Scientist: The target is a toluene-4-monooxygenase system B family protein from Pseudomonadota.

Target sequence: MSNFALVCNYEFDYGMKLLQVDSENTIGEVIQIARDGIAGVFVAEPEPGVVLKLRKYGTTEFLDENLKISETGFKQAETIEIIHVYPKA

Starting minibinder: MTKEQKRLLKEFLKETAEDLAKDKSPELKRIAKRFINNVSAQINDVEDIEFGIDLVAGTLIVLKRKLGFKDSAKEAEEYKEYYASELRKLLN

A model of the two together, with the target as the first chain:
Amino acid sequence: MSNFALVCNYEFDYGMKLLQVDSENTIGEVIQIARDGIAGVFVAEPEPGVVLKLRKYGTTEFLDENLKISETGFKQAETIEIIHVYPKA
Amino acid sequence: MTKEQKRLLKEFLKETAEDLAKDKSPELKRIAKRFINNVSAQINDVEDIEFGIDLVAGTLIVLKRKLGFKDSAKEAEEYKEYYASELRKLLN
């Protein structure tokens, strides 16, 4: 049982996922949890080289992947989105 | 949550999402239907009433943007709080 919930829109998914994670998980770990449950099941797997990034829904800044959920200021069941970012060549 | 609370959450989601999509293209209506079906299935597995409320409210603000509504970040937050407030009244 996790002690933190996030309402997640994974890019290109036609839905939302209630992710149950730990407040001590990092953003990077949350991204991986979401990818494991959504990519290849509801949407295509990311192409090689794509970086997945996470932000609070409605904002533009992506959060540092090493930041812990407890350090974000997120409230329980915060609405987030996960976006495919192509690295610069 | 009780079975009745889950039913009310699904009903609010469906009715609100359909109203948002009523004047939209068939493609956008299909997107709304997919969101409704996906989230309704998840409501069955949600035990915490506040998580259920926030799942539905968060779904509706994301859906509004996908349907082409041009809410600012502030307006989206206000809509989420409005939906959550209405749901708390409905479920309590």
């Amino acid at each position: 049982m996790s002690n933190f919930a996030l309402v997640c829109n994974y890019e290109f998914d036609y839905g939302m996922k209630l992710l149950q994670v730990d407040s001590e998980n990092t953003i990077g770990e949350v991204i991986q949890i979401a990818r494991d449950g959504i990519a290849g099941v509801f949407v295509a797997e990311p192409e090689p080289g794509v970086v997945l990034k996470l932000r609070k829904y409605g904002t533009t800044e992506f959060l540092d992947e090493n930041l812990k959920i407890s350090e974000t200021g997120f409230k329980q069941a915060e609405t987030i989105e996960i976006i495919h970012v192509y690295p610069k060549a | 949550m009780t079975k009745e609370q889950k039913r009310l959450l699904k009903e609010f989601l469906k009715e609100t999402a359909e109203d948002l999509a009523k004047d939209k293209s068939p493609e956008l209506k299909r997107i709304a239907k997919r969101f409704i079906n996906n989230v309704s299935a998840q409501i069955n597995d949600v035990e915490d009433i506040e998580f259920g409320i926030d799942l539905v409210a968060g779904t509706l603000i994301v859906l509004k943007r996908k349907l082409g509504f041009k809410d600012s970040a502030k307006e989206a937050e206000e809509y989420k709080e409005y939906y959550a407030s209405e749901l708390r009244k409905l479920l309590n």

Colleague: All structures and effects discussed here are a model's predictions, not measurements, and real binding may differ.

Scientist: The first step is K80T, in the binder's helix 4. The lysine hydrogen bonds to target T79 and the backbone of target A77. What happens?

Colleague: The mutation is predicted to be damaging, and the binder can't be placed reliably. Threonine is probably too short to make those bonds. The starting design remains our template, the best so far.

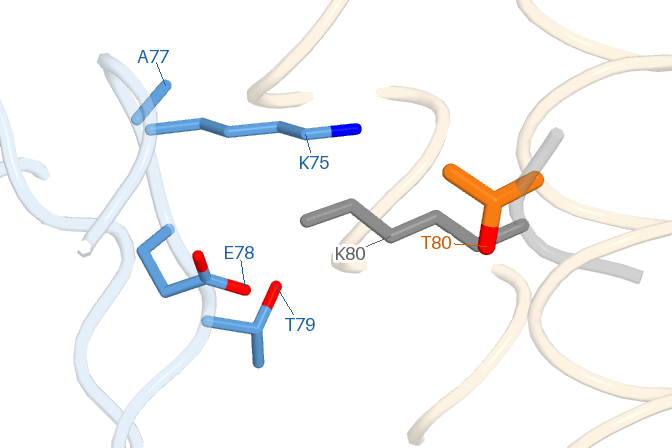
K80T is shown with the old side chain in gray, the new one in orange, and target K75, A77, E78 and T79 in blue. Only one of the repeated predictions is pictured each time, with dashes for its possible hydrogen bonds; the description keeps to bonds found in a majority of the models.

Scientist: What about F35A in helix 2, where the ring rests against target Y14, G15 and M16?

Colleague: That is expected to reduce affinity sharply, so F35 stays. No dependable binding arrangement emerges, likely because alanine leaves a hollow where the ring covers this target loop.

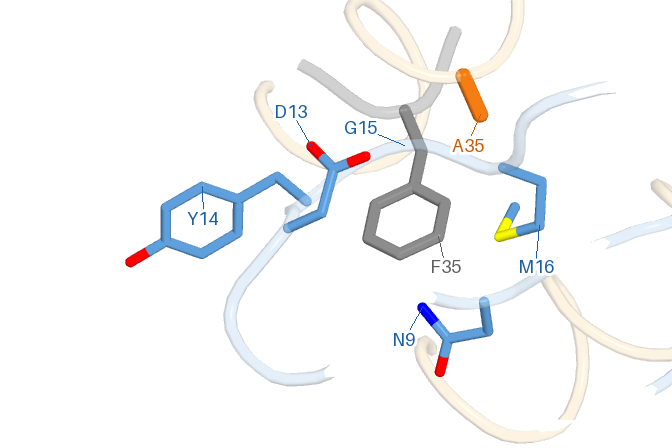
F35A is shown with target N9 and D13 through M16.

Scientist: Also in helix 2, N38 touches target G15 and hydrogen bonds to the backbone of target M16. How does N38D fare?

Colleague: It is predicted to be advantageous and joins the template. Aspartate keeps those contacts and adds a salt bridge to target K17, which seems to outweigh the nearby negative charge of target D13. Binder F51 also picks up target L18.

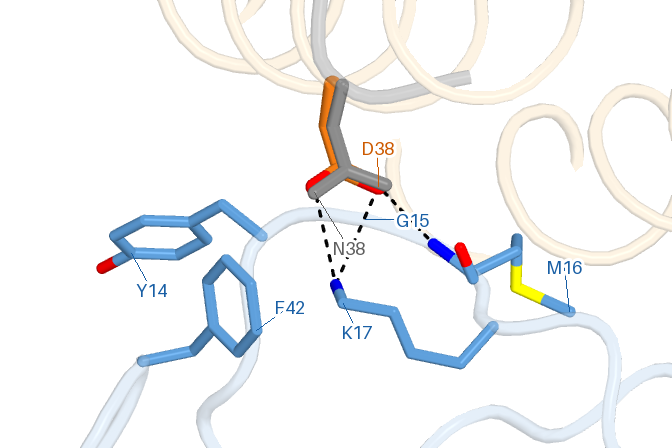
N38D appears beside target Y14 through K17 and F42.

Scientist: D71H changes a binder loop residue that has no lasting contact with the target. Does it matter?

Colleague: It is expected to enhance affinity, so it carries forward. Histidine hydrogen bonds to target Y57, while binder A76 settles against that tyrosine and binder E77 forms a salt bridge with target K56. Anchoring the loop may help seat helix 4.

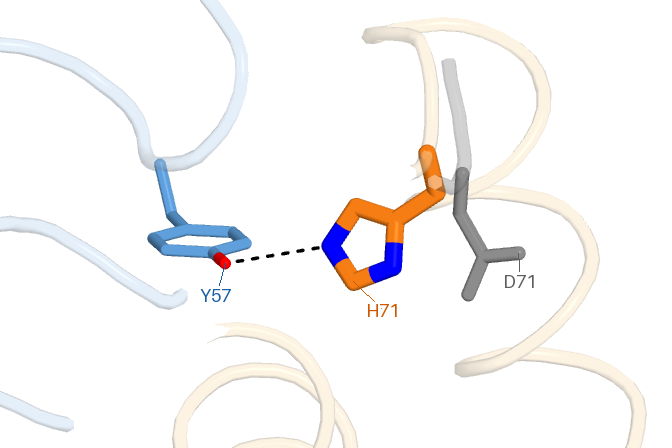
D71H is shown with target Y57.

Scientist: Q42, in helix 2, hydrogen bonds to the target backbone at M16 and L18 and lies against target K17. What does Q42L do?

Colleague: The prediction is that it is very damaging, with no trustworthy placement of the binder. Leucine's side chain can't form hydrogen bonds, which probably leaves that stretch of backbone without a partner. Q42 is kept.

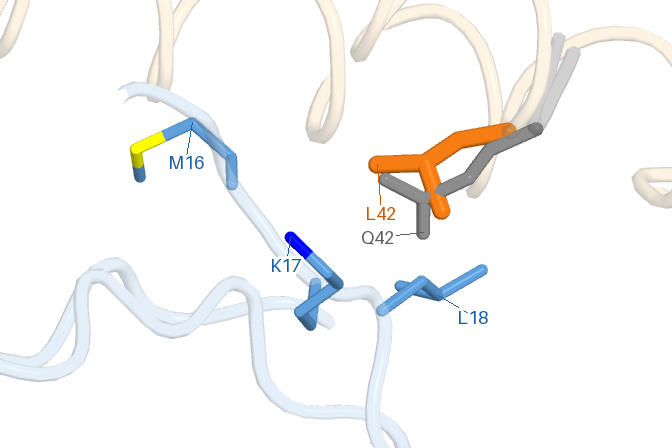
Q42L, laid onto the earlier design's pose, is shown with target M16, K17 and L18.

Scientist: And F51I in helix 3? The phenylalanine touches target A5, L18 and Q76.

Colleague: This step is expected to enhance affinity greatly, and I51 enters the template. Isoleucine sits against target L18, which binder V46 no longer touches. A smaller, branched hydrophobic group may fit these strands better, though the contacts alone don't explain so large a gain.

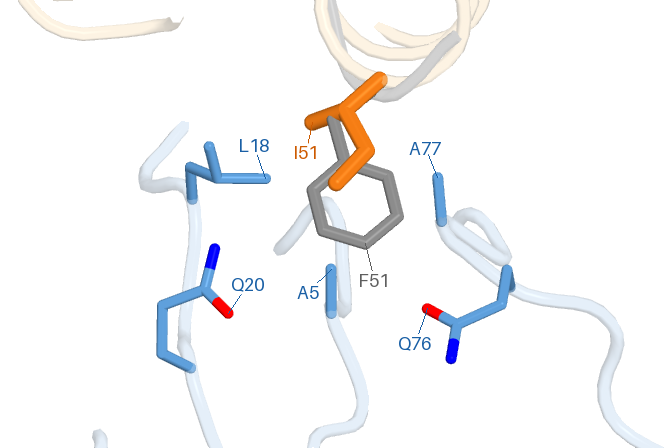
F51I is shown among target A5, L18, Q20, Q76 and A77.

Scientist: D38Y replaces the aspartate that pairs with target K17, touches G15 and bonds to the M16 backbone. What follows?

Colleague: A large drop in affinity is predicted, so D38 remains. Tyrosine lies against target G15 and M16 without the salt bridge or hydrogen bond. Binder Q42 also loses its packing against target K17, as does binder H71 against target Y57. Bulk apparently can't replace the polar contacts.

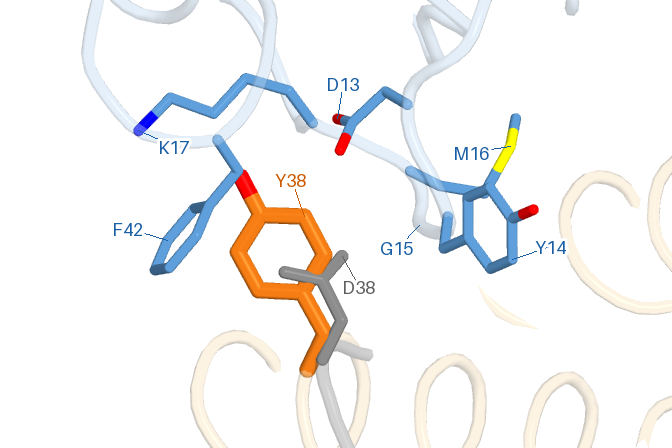
D38Y appears with target D13 through K17 and F42.

Scientist: The next step combines Q5N in helix 1 with D54N and I61V in helix 3. Q5 has no persistent target contact, D54 touches target A77, and I61 meets target Y57 through packing and a backbone hydrogen bond.

Colleague: Together they are predicted to be advantageous, and all three are adopted. N5 stays out of contact, N54 still touches target A77, and V61 rests on target Y57 without the hydrogen bond. Binder I51 gains target A5. Removing a negative charge near target E78 might help, but no single mutation can be credited.

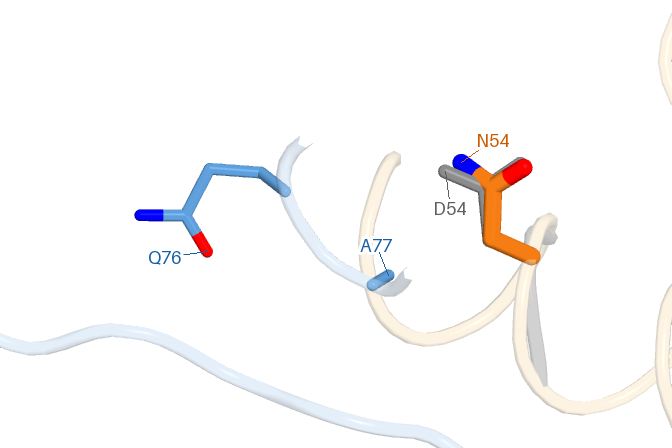
D54N is shown with target Q76 and A77.

Scientist: Binder G58, in helix 3, only grazes target M16 and T79. What about G58H?

Colleague: That is expected to reduce affinity, so glycine stays. Histidine reaches target V7 and A77 and hydrogen bonds to target T79 and the A77 backbone. However, binder K80 loses its bond to that backbone, binder I51 leaves target A5, and binder E77 loses its salt bridge to target K56. The added bulk seems to displace more useful contacts.

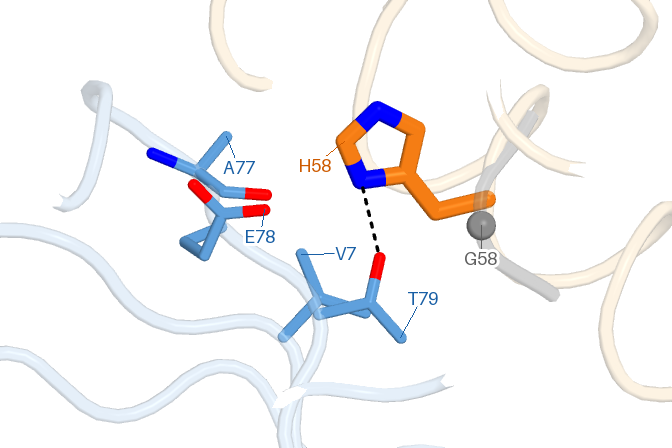
Binder G58H is shown with target V7, A77, E78 and T79.

Scientist: Back to binder Q42, which meets target K17 and bonds to the backbone on either side. How does Q42I compare with the template?

Colleague: It is predicted to be severely damaging and is set aside. Isoleucine touches only target L18. As with leucine, the likely problem is a hydrophobic side chain facing backbone groups that need hydrogen bonds.

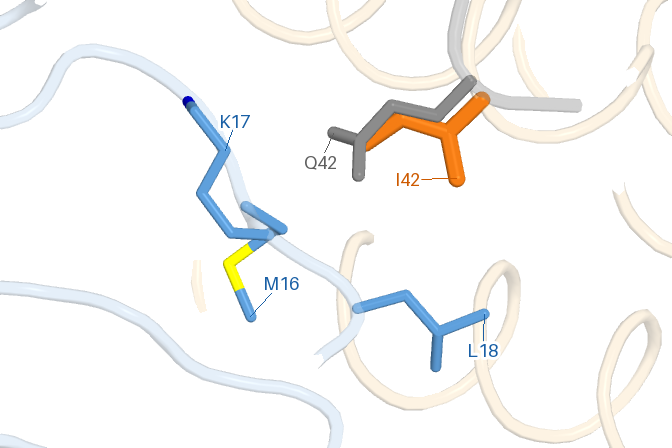
Q42I appears beside target M16, K17 and L18.

Scientist: Now V62S and R65F in helix 3, together with K80T. V62 touches target N9, M16 and Y57, R65 lies along Y57, and K80 bonds to target A77 and T79.

Colleague: Affinity is expected to fall steeply, leaving the template as it is. S62 retains only target M16, while F65 and T80 merely brush target Y57 and K75, respectively. Binder H71 loses its packing against Y57. Binder N54 gains a bond to the backbone of target Q76, and binder E77 escapes the like charge of target E78, but apparently neither compensates. K80T is predicted to be damaging alone, though its share here is unknown.

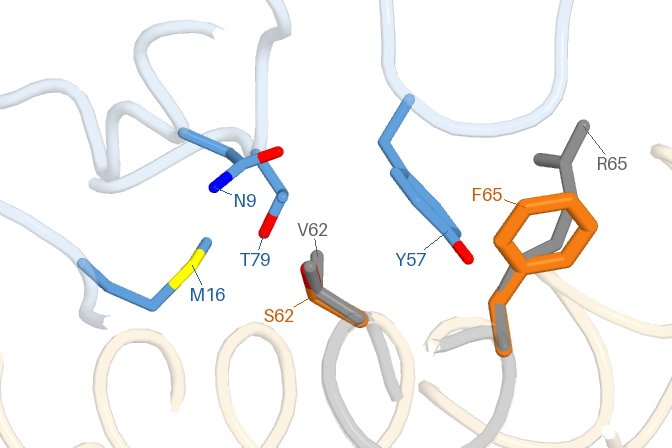
V62S and R65F are shown with target N9, M16, Y57 and T79.

Scientist: In the binder's loop, H71 both hydrogen bonds to target Y57 and leans on it. What does H71Y bring?

Colleague: It is predicted to be tolerated, with no clear gain, so H71 stays. Tyrosine keeps the packing without the bond, while binder A73 and A76 lose touch with target G58 and Y57, respectively. A ring against Y57 may matter more than the hydrogen bond itself.

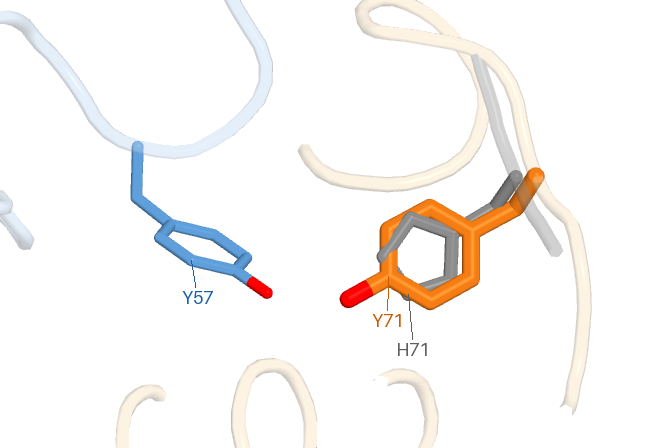
H71Y is shown beside target Y57.

Scientist: And F35M? In this template, F35 covers target Y14, G15 and M16, and its backbone hydrogen bonds to that of Y14.

Colleague: Reduced affinity is expected, and F35 is retained. Methionine holds target G15 and M16 but loses Y14. Taken with alanine, this suggests that a flexible hydrophobic chain only partly replaces the broad ring.

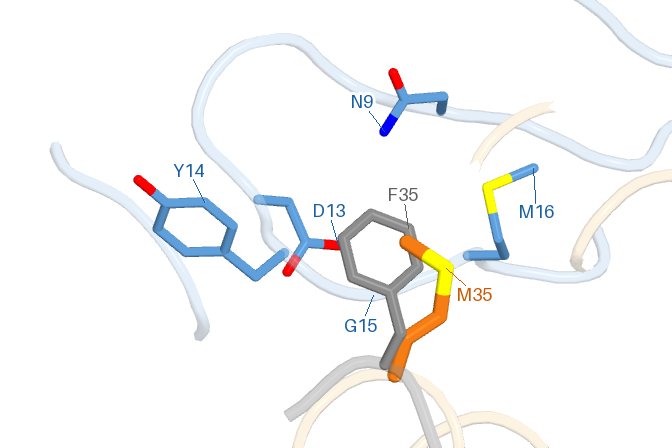
F35M appears with target N9 and D13 through M16.

Scientist: What about R65H, where the binder's arginine lies along target Y57?

Colleague: Predicted affinity is about the same, and the template keeps R65. Histidine makes only glancing contact with Y57, so close packing from this position seems dispensable.

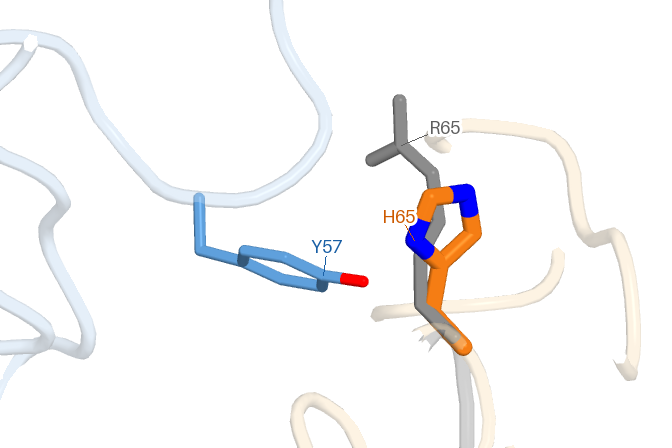
R65H is shown with target Y57.

Scientist: R34, in helix 2, rests against target Y14. How does R34K do?

Colleague: The swap is predicted to be neutral and isn't carried forward. Lysine also rests against Y14, probably because it offers a similarly long, positively charged side chain.

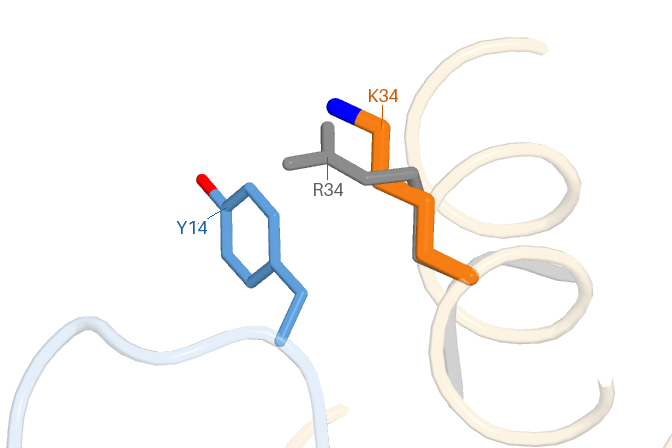
R34K appears beside target Y14.

Scientist: A73, in helix 4, touches target G58. What happens with A73S?

Colleague: Serine is predicted to be tolerated without improving the template, so A73 stays. It hydrogen bonds to the backbone of target G58, which may only repay the cost of taking its hydroxyl out of water.

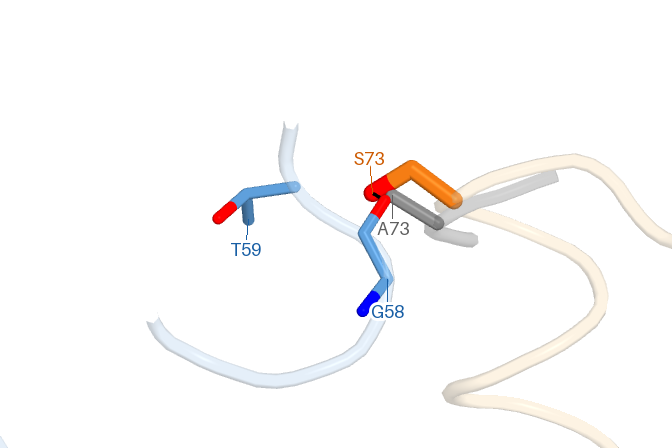
A73S is shown with target G58 and T59.

Scientist: Which design is best overall?

Colleague: The template carrying Q5N, N38D, F51I, D54N, I61V and D71H. Its interface is modelled with confidence, and it is expected to bind far better than the starting design.

Its sequence: MTKENKRLLKEFLKETAEDLAKDKSPELKRIAKRFINDVSAQINDVEDIEIGINLVAGTLVVLKRKLGFKHSAKEAEEYKEYYASELRKLLN

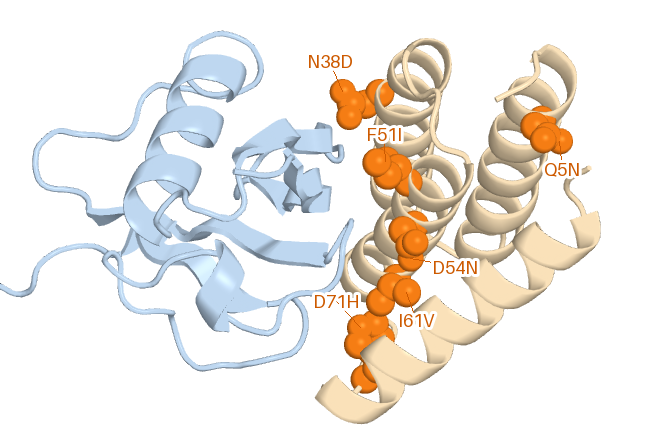
The whole final complex is shown with the target in pale blue, the binder in pale orange, and side chains that differ from the start as orange spheres.

Scientist: So what does this target want from a binder?

Colleague: Along target Y14 through L18, the predictions favor a helix 2 with an aromatic ring at 35, an aspartate at 38 to pair with target K17, and a glutamine at 42 to hydrogen bond to the backbone.

In helix 3, they favor a compact hydrophobic residue at 51 against target A5 and L18, and glycine over histidine at 58. Binder V62 spans target N9, M16 and Y57, though its contribution isn't isolated. Beyond that helix, they favor a ring at 71 against target Y57 and a lysine at 80 long enough to reach target A77 and T79. Binder positions 34, 65 and 73 accept modest substitutions.

The predictions argue against shrinking binder residues 35 or 80, trading the polar contacts at 38 or 42 for hydrophobic bulk, and adding new contacts at the expense of existing ones.